Sequence variants of a minibinder against Immunity protein 50

The target was Immunity protein 50 from Alphaproteobacteria, or possibly one domain of it: MNRYGYSIFCDDIRNEAGGKLSFIGCYNGVIFISGQFPLVLPKLCVHIHILSPASQPFNSIAVRCYLPGEEKPFFEEPIETPERHDQTELVANLKTDTGAPLFIVAATSLIFAPLELRSSGLMRVRAAIDADQELRLGSLRIEHAA

The starting design was a minibinder of 93 residues: MSEEEKLQDLILKLLKELAREGKITILSSRLVPLPPDEDDEAISAYAGQLVIVEIDGEKYTFILNRTKKKKKEGGTVYYIPLQYVVPKDEDDN

Co-folded model of the target and the binder:
Amino acid sequence: MNRYGYSIFCDDIRNEAGGKLSFIGCYNGVIFISGQFPLVLPKLCVHIHILSPASQPFNSIAVRCYLPGEEKPFFEEPIETPERHDQTELVANLKTDTGAPLFIVAATSLIFAPLELRSSGLMRVRAAIDADQELRLGSLRIEHAA
Amino acid sequence: MSEEEKLQDLILKLLKELAREGKITILSSRLVPLPPDEDDEAISAYAGQLVIVEIDGEKYTFILNRTKKKKKEGGTVYYIPLQYVVPKDEDDN
Repeated sequence: MNRYGYSIFCDDIRNEAGGKLSFIGCYNGVIFISGQFPLVLPKLCVHIHILSPASQPFNSIAVRCYLPGEEKPFFEEPIETPERHDQTELVANLKTDTGAPLFIVAATSLIFAPLELRSSGLMRVRAAIDADQELRLGSLRIEHAA
Repeated sequence: MSEEEKLQDLILKLLKELAREGKITILSSRLVPLPPDEDDEAISAYAGQLVIVEIDGEKYTFILNRTKKKKKEGGTVYYIPLQYVVPKDEDDN
């Protein structure tokens, strides 16, 4: 079983009562902009899910975000990773009734306010897991409106 | 990391360790919205964590701010701590 992940790109993320999130203004892979670069978005949000098989708890996770046309990440931070025994405990308390594999989900939200864009192209999101595995978590295309 | 963010992380870590040692009982731990600082107009609420503990038969409530904030050139990035969820996949082939 393999680790995987994905990102939701949107205009706003709101924390709701009951530990839920609302994602407002989700993009379907592209954002069309007008004007000349550099261009400043007032806000762009990225919600990230990283999934690992229950047999492979996380040791460490860092999130990297790349602006279009840039090889160095403009944002790179470790995210809080529970101790392995906490991850193991959570999995041990779950019942599976189908034999389907269980996954550990790491989730975080990023809110860039503002975000300066210097060119069109792909904004990319990646995770570095356990210092030696890189996952692609998706991208958002920045395209100039015709 | 700000000094307040470090304190919030330490408090949560201590509560978990005391519970593991049997010195307190964690009755509830859940995320709740918190009002942000008045100058944080980009975010409608911080992620708070409401923790209810029992110590010697008495209940105590802690509300910890879980939103991290990092100033960078040209703006601020808010990020929310790891939310630990294990999906159950009953119908997947």

The site centred on the target strand running from F103 to A113, which the binder followed with a strand and loop spanning its residues 76 to 87. Nearby lay the target's F75, the acidic E77 and E80, and a helix carrying Q87 and L90. Another binder loop reached target N15 and K43.

All structures and changes in binding described here came from computation, with nothing measured. Each mutant was compared with the parent sequence, meaning the best design up to that point, and every replacement was in the binder.

The first mutant combined Y79Q, I80D and Y84I. Binder Y79 had rested on target L110, I80 had touched target S109 and hydrogen-bonded through its backbone to T108, and Y84 had lain against target P82, Q87, L90 and I104. This variant was predicted to engage the target far less strongly than the parent sequence did. It had no reliable pose. Lost nonpolar contact was a plausible cause, though no single replacement could be blamed.

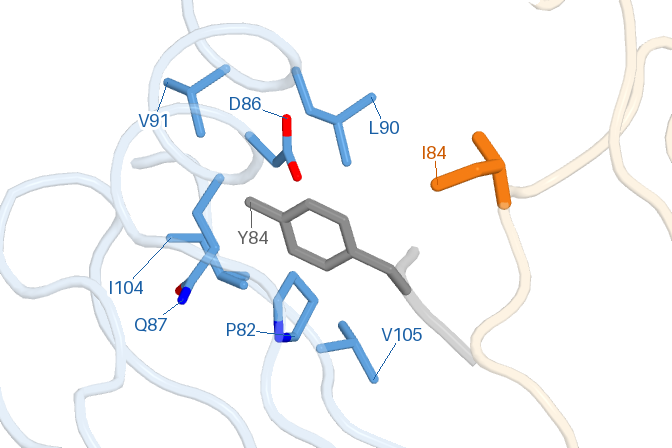
Y84I laid onto the earlier pose near target P82, Q87, L90 and I104, with the old side chain gray, the new one orange and target residues blue. These views use one predicted model apiece and draw its polar contacts as dashes; the discussion ignores those that don't recur across predictions.

The next mutant paired R20E with A45D. Binder R20 had contacted target H85 and formed a salt bridge with D86, while the backbone of A45 had bonded to target N15. Predicted binding went down sharply, and the binder could not be placed with confidence. A glutamate facing target D86 may have been repelled, but its effect was not separated from that of A45D.

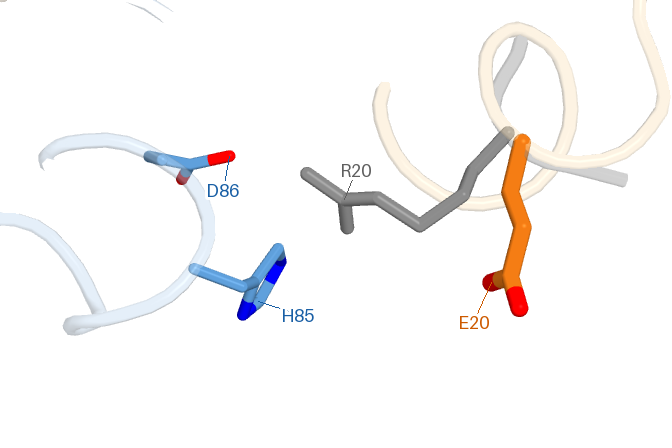
R20E laid onto the earlier pose, with target H85 and D86.

A45S was then combined with K72I. Binder A45 had offered its backbone to target N15, and K72 had only grazed target F74, F112 and P114. In a word, the prediction was better, and by a large margin. S45 hydrogen-bonded to target N15, I72 settled against target F74 and F112, and binder K70 and E73 gained contacts nearby. A small hydroxyl suits an amide partner and isoleucine suits aromatic rings, so either could have helped. Both were carried forward.

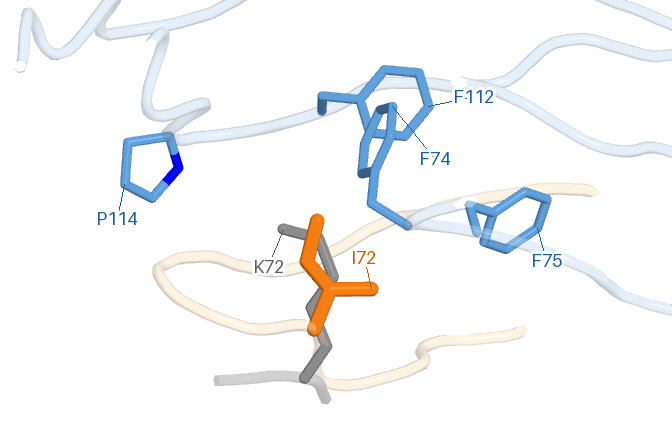
K72I with target F74, F75, F112 and P114.

Q83L changed a residue whose backbone had paired with that of target A107. The variant was modelled as engaging the target less strongly than the parent sequence did. L83 touched target F58, P82, Q87, I104 and A106, but the pairing disappeared, and binder L82 lost hold of target I61, I79 and A106. The new contacts apparently did not repay the disturbance to the loop.

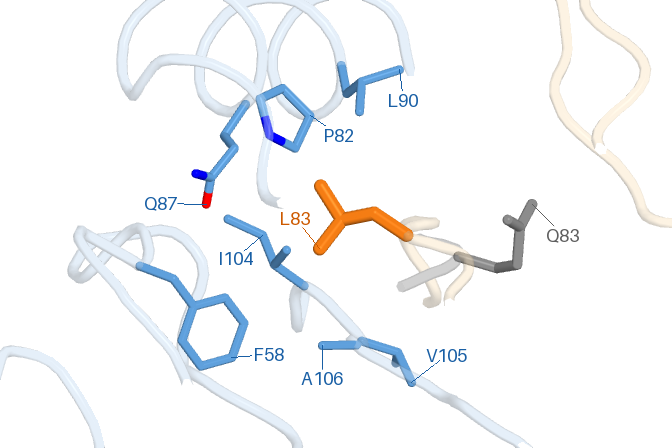
Q83L with target F58, P82, Q87, I104 and A106.

I43V, I80E and V85I came together. Binder I43 had leaned on target I111, I80 had made a backbone bond to target T108, and V85 had both touched and paired with target V105. Computed binding went up, and all three entered the parent sequence. The I111 contact and both backbone bonds persisted, and binder L82 gained a backbone bond to target E80, although binder R20 lost its salt bridge. These small shifts did not clearly explain the gain.

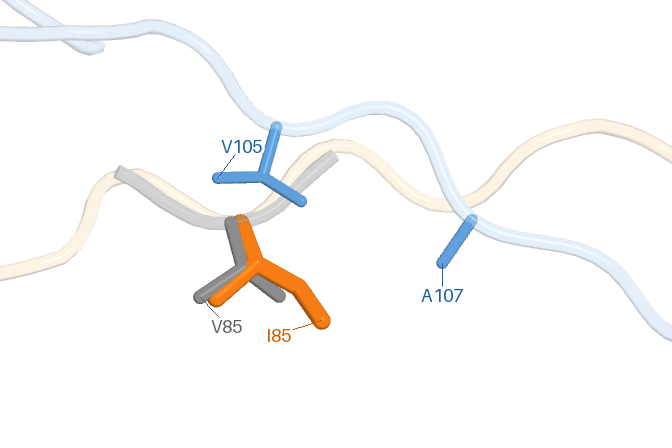
V85I with target V105 and A107.

Another mutant carried A42F, G74L and Q83F. The backbones of binder A42 and Q83 had bonded to target K43 and A107 respectively, and G74 had skimmed target P114 and E116. The predicted verdict was much worse. No dependable pose emerged, so crowding by the larger side chains remained only a guess.

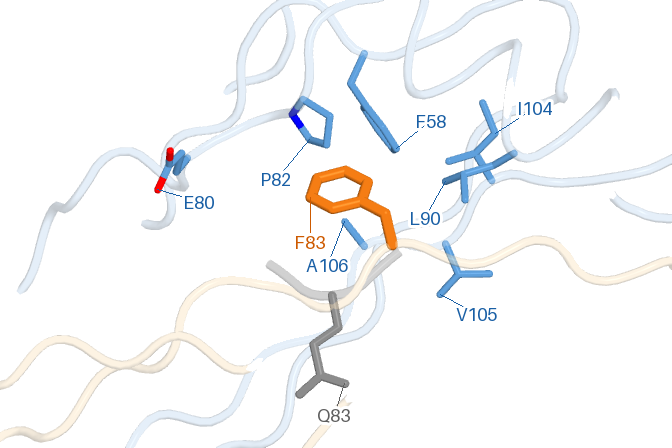
Q83F with target F58, P82, I104 and A106.

E73I and Q83R altered the binder's salt-bridge partner for target R118 and its backbone partner for target A107. This variant was expected to hold the target far less strongly than the parent sequence did. Its placement was uncertain. Removing the charge pair or unsettling position 83 could each have contributed.

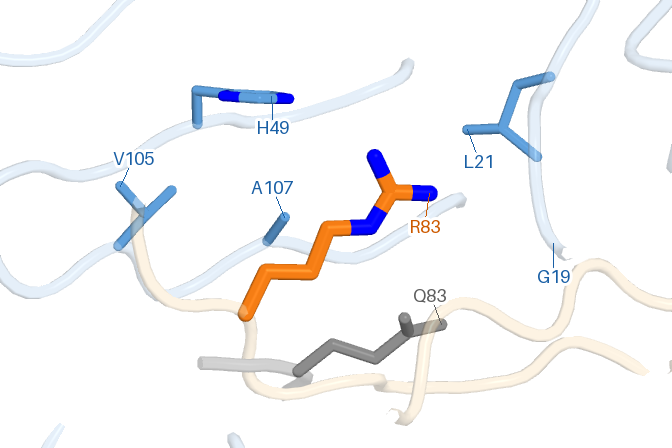
Q83R with target L21, H49, V105 and A107.

G74I was paired with Y84A. Binder G74 had lain at the fringe of target P114 and E116, and Y84 by this stage only brushed target V105 and A106. Modelled binding fell steeply, with no trustworthy pose. Such faint contacts did not explain the loss, though glycine permits backbone shapes that isoleucine resists.

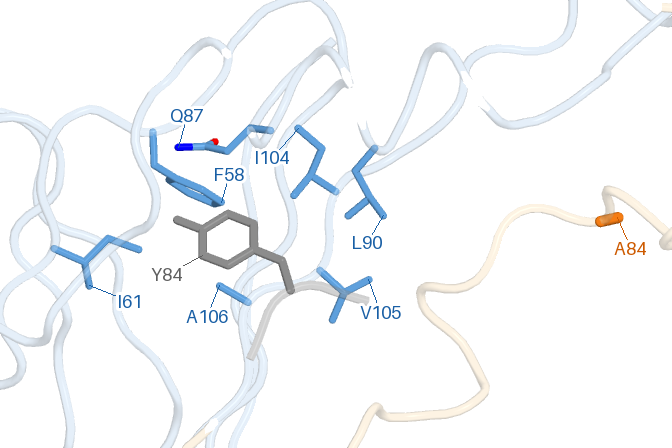
Y84A laid onto the earlier pose, with target Q87, L90, V105 and A106.

A42L and Y79I followed. Binder A42 had bonded through its backbone to target K43, and Y79 now lay across target F75, E77, I79 and L110. The prediction could be summed up as neutral, and the parent sequence stayed. L42 kept the bond and reached target A113 and P114, while the new isoleucine retained target F75 and L110. Gains and losses may have cancelled.

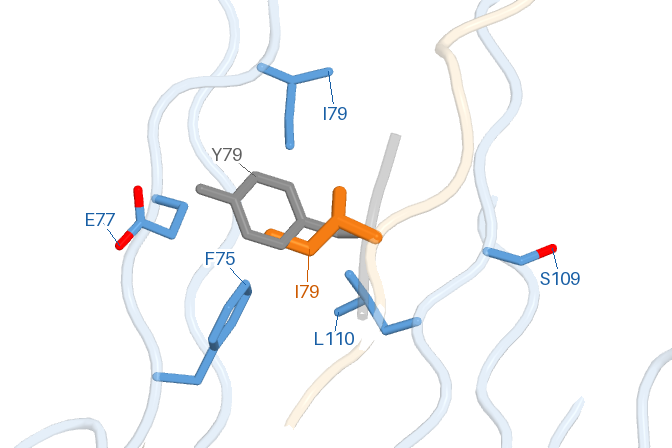
Y79I with target F75, E77, I79 and L110.

S45A and R66Y replaced the binder serine that bonded to target N15 and the arginine that formed a salt bridge with target E80. The variant was predicted to engage the target far more weakly than the parent sequence did. A45 scarcely reached N15, and Y66 found no lasting partner. One or both polar links probably mattered.

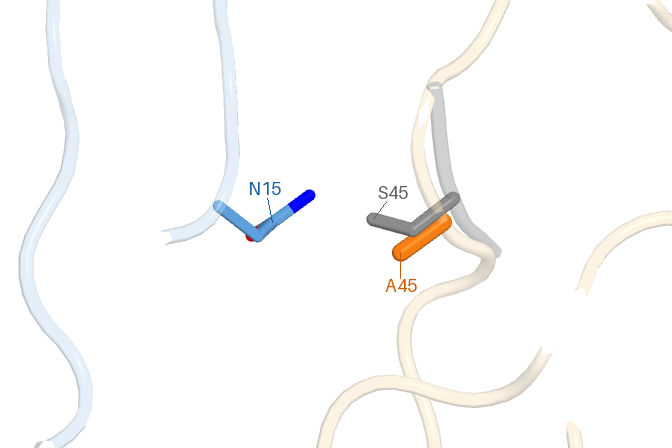
S45A with target N15.

A42I was tested alone, at the residue whose backbone bonded to target K43. Predicted binding went down. I42 touched target K43, I111 and A113 but lost the hydrogen bond that leucine had kept. Isoleucine branches close to the backbone, which may have pulled the loop out of position.

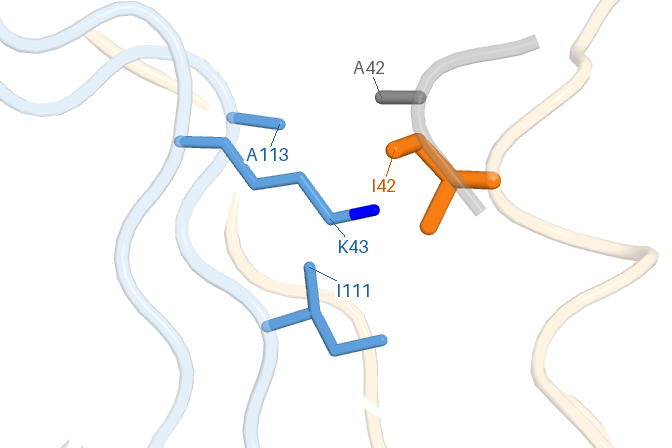
A42I with target K43, I111 and A113.

Y84L replaced the tyrosine that sat loosely beside target V105 and A106. The computed result, in a word, was better. L84 nestled against target P82 and the helix residues D86, Q87 and L90, and binder K16 gained a salt bridge with target E83. The more compact leucine probably fitted beside the helix more easily. It joined the parent sequence.

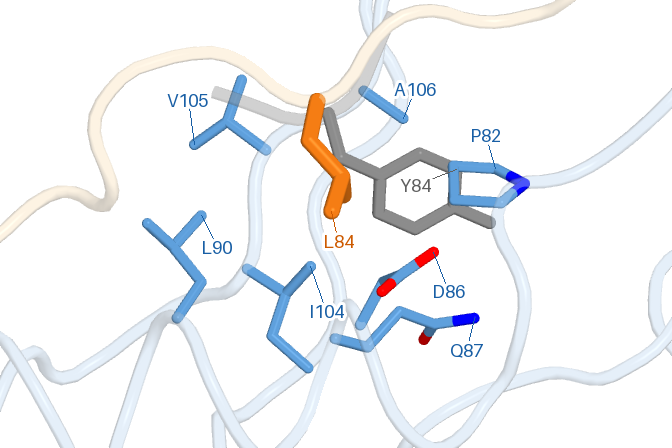
Y84L with target P82, D86, Q87 and L90.

L82K changed a leucine surrounded by target I61, I79, T81, A106, A107 and T108, its backbone bonded to target E80. The variant was modelled as binding less strongly than the parent sequence did. K82 made only glancing contact with target E80, A106 and A107. Burying a charge is costly, and this largely nonpolar pocket likely suited lysine poorly despite the acid nearby.

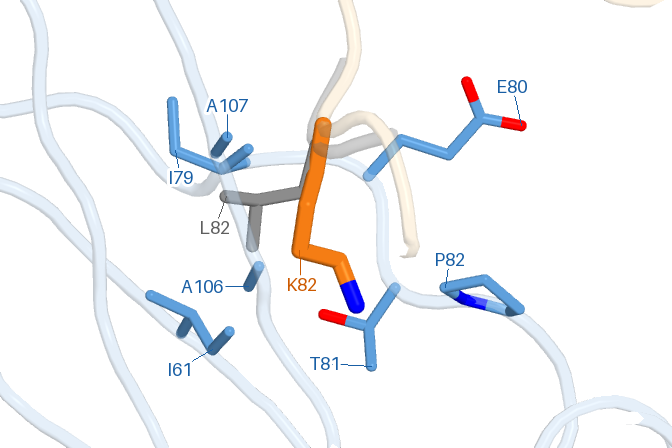
L82K with target I61, I79, E80, A106 and A107.

G74R came with Y78W. Binder G74 had hovered near target P114, L115 and E116, and Y78 had paired with and rested on target I111. Expected binding stayed put, and neither was kept. R74 made new contacts, including a salt bridge with target E70, while W78 held target I111 and added A113. Repulsion between R74 and target R118, along with contacts lost by binder K70, may have offset these additions.

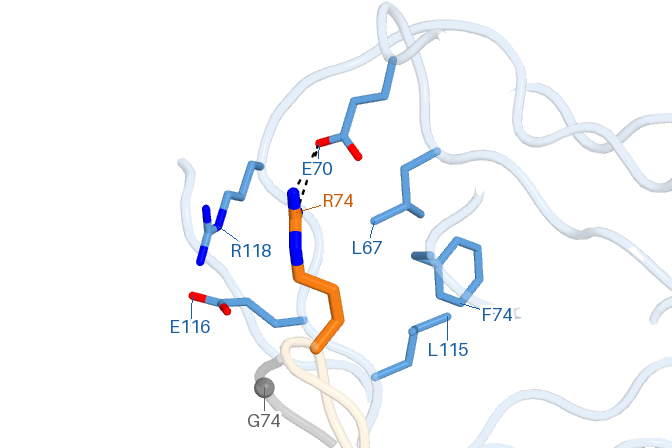
G74R with target L67, E70, F74, E116 and R118.

Y79Q was next made alone. The tyrosine had covered target F75, E77 and I79 and hydrogen-bonded to E77. Put briefly, the prediction was far worse. Q79 touched only target L110, and binder K16 and R66 lost their salt bridges. A flexible, polar amide seemed a poor substitute for a broad nonpolar surface.

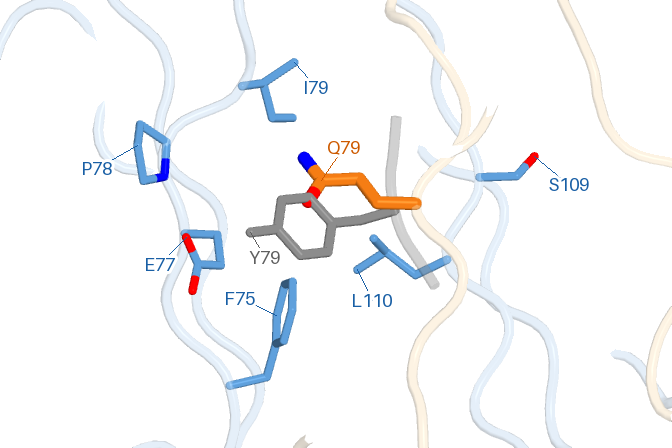
Y79Q with target F75, E77, I79 and L110.

Y79F, L82T and K88E were combined. Binder Y79 had covered the patch around target F75, L82 had filled the pocket by target I61, and K88 had touched target L51 and paired with L102 and F103. The variant was computed to engage the target less strongly than the parent sequence did. F79 stayed on its patch, but T82 filled less of the pocket and E88 had no stable contact, making those two the likelier causes.

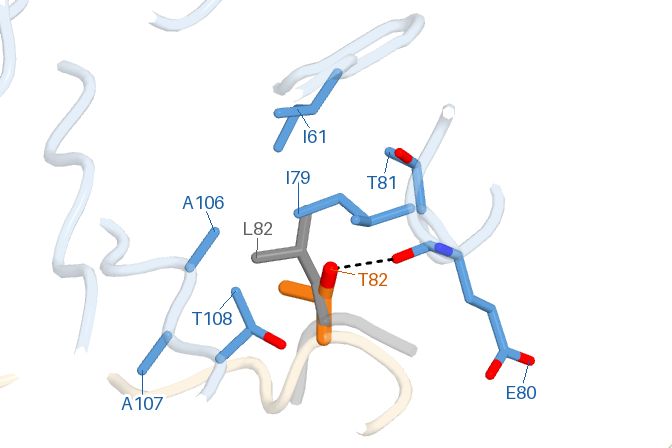
L82T with target I61, I79, E80 and A106.

D89E and D91A lay in the binder's tail, where D89 had hydrogen-bonded to target T96 and D91 had hardly met target L102. Predicted binding held about level, so the parent sequence remained. E89 sat near the similarly charged target D97, and A91 had no consistent partner. These positions appeared to contribute little.

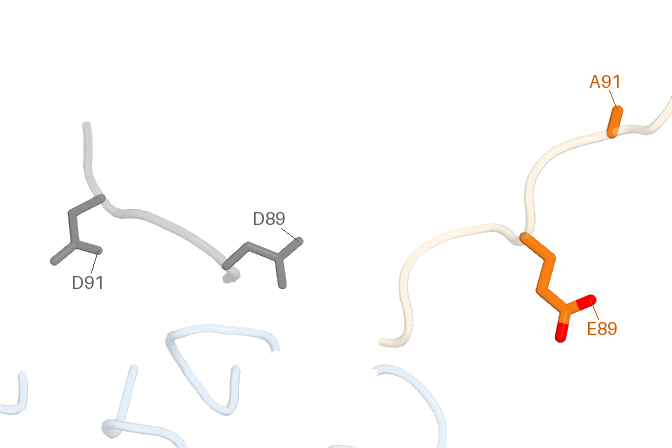
D89E and D91A, with the old binder laid onto the new pose and no target residue close enough to draw.

A42K, S44A and Y79W were made together. Binder A42 had bonded to target K43, S44 had bonded to the backbone of target I13 and touched R14, and Y79 had lain on target F75, E77 and I79. The word for this prediction was worse. K42 kept its bond and W79 still covered the patch, but A44 lost the serine's interactions. That loss was one possible cause, as were contacts given up by binder K70 and P81.

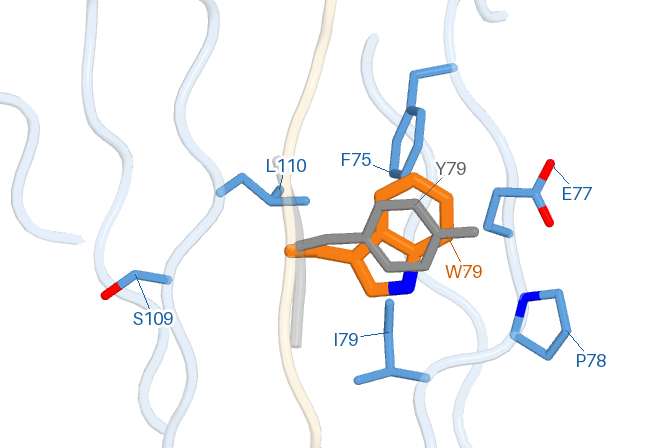
Y79W with target F75, E77, I79 and L110.

Y79F alone removed just the hydroxyl from the tyrosine that bonded to target E77. The variant was predicted to engage the target about as strongly as the parent sequence did, and was not kept. F79 still lay against target F75, E77 and I79, suggesting that the ring's surface mattered more than the hydrogen bond.

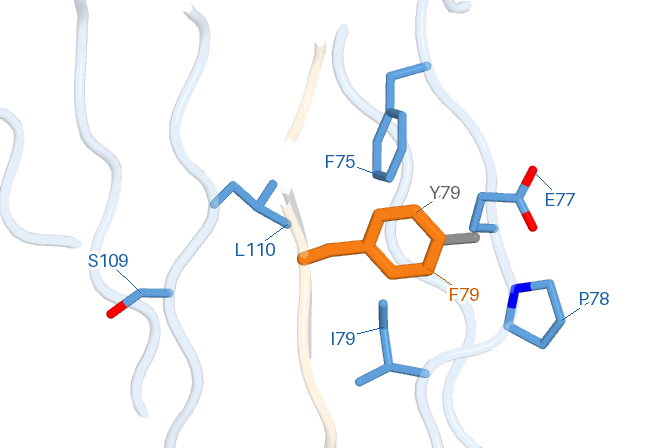
Y79F with target F75, E77 and I79.

The best design overall carried I43V, A45S, K72I, I80E, Y84L and V85I. It had a confidently modelled interface and was predicted to bind far better than the start.

Its sequence was: MSEEEKLQDLILKLLKELAREGKITILSSRLVPLPPDEDDEAVSSYAGQLVIVEIDGEKYTFILNRTKKKKIEGGTVYYEPLQLIVPKDEDDN

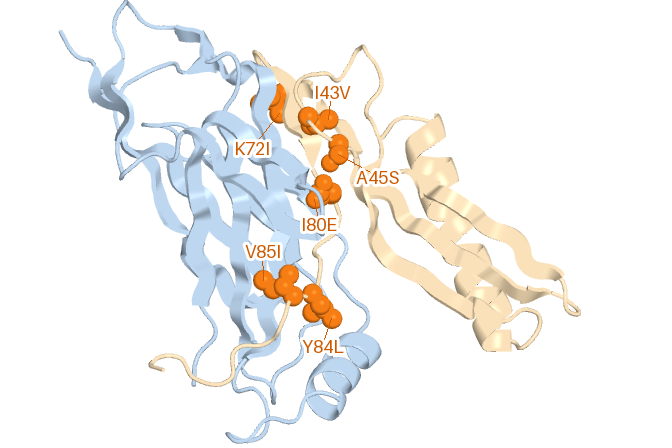
The whole final complex, with the target pale blue, the binder pale orange and side chains that differ from the start as orange spheres.

The predictions favored a binder that followed the target strand from F103 to A113 with backbone hydrogen bonds and set nonpolar side chains beside it. The clearest preferences were leucine at binder position 82 for the pocket by target I61, leucine at 84 against the target helix, and tyrosine or phenylalanine at 79 over target F75, where isoleucine was also tolerated in one combination. Glutamine at 83 and alanine at 42 preserved backbone bonds. With support only from combined replacements, the predictions also favored isoleucine at 72 beside target F74, serines at 44 and 45 for target I13 and N15, and binder R66 and E73 opposite target E80 and R118.

They disfavored lysine at 82, glutamine at 79, leucine at 83 and isoleucine at 42. The first two put polar groups on largely nonpolar surfaces, and the last two gained side-chain contact at the expense of a backbone hydrogen bond.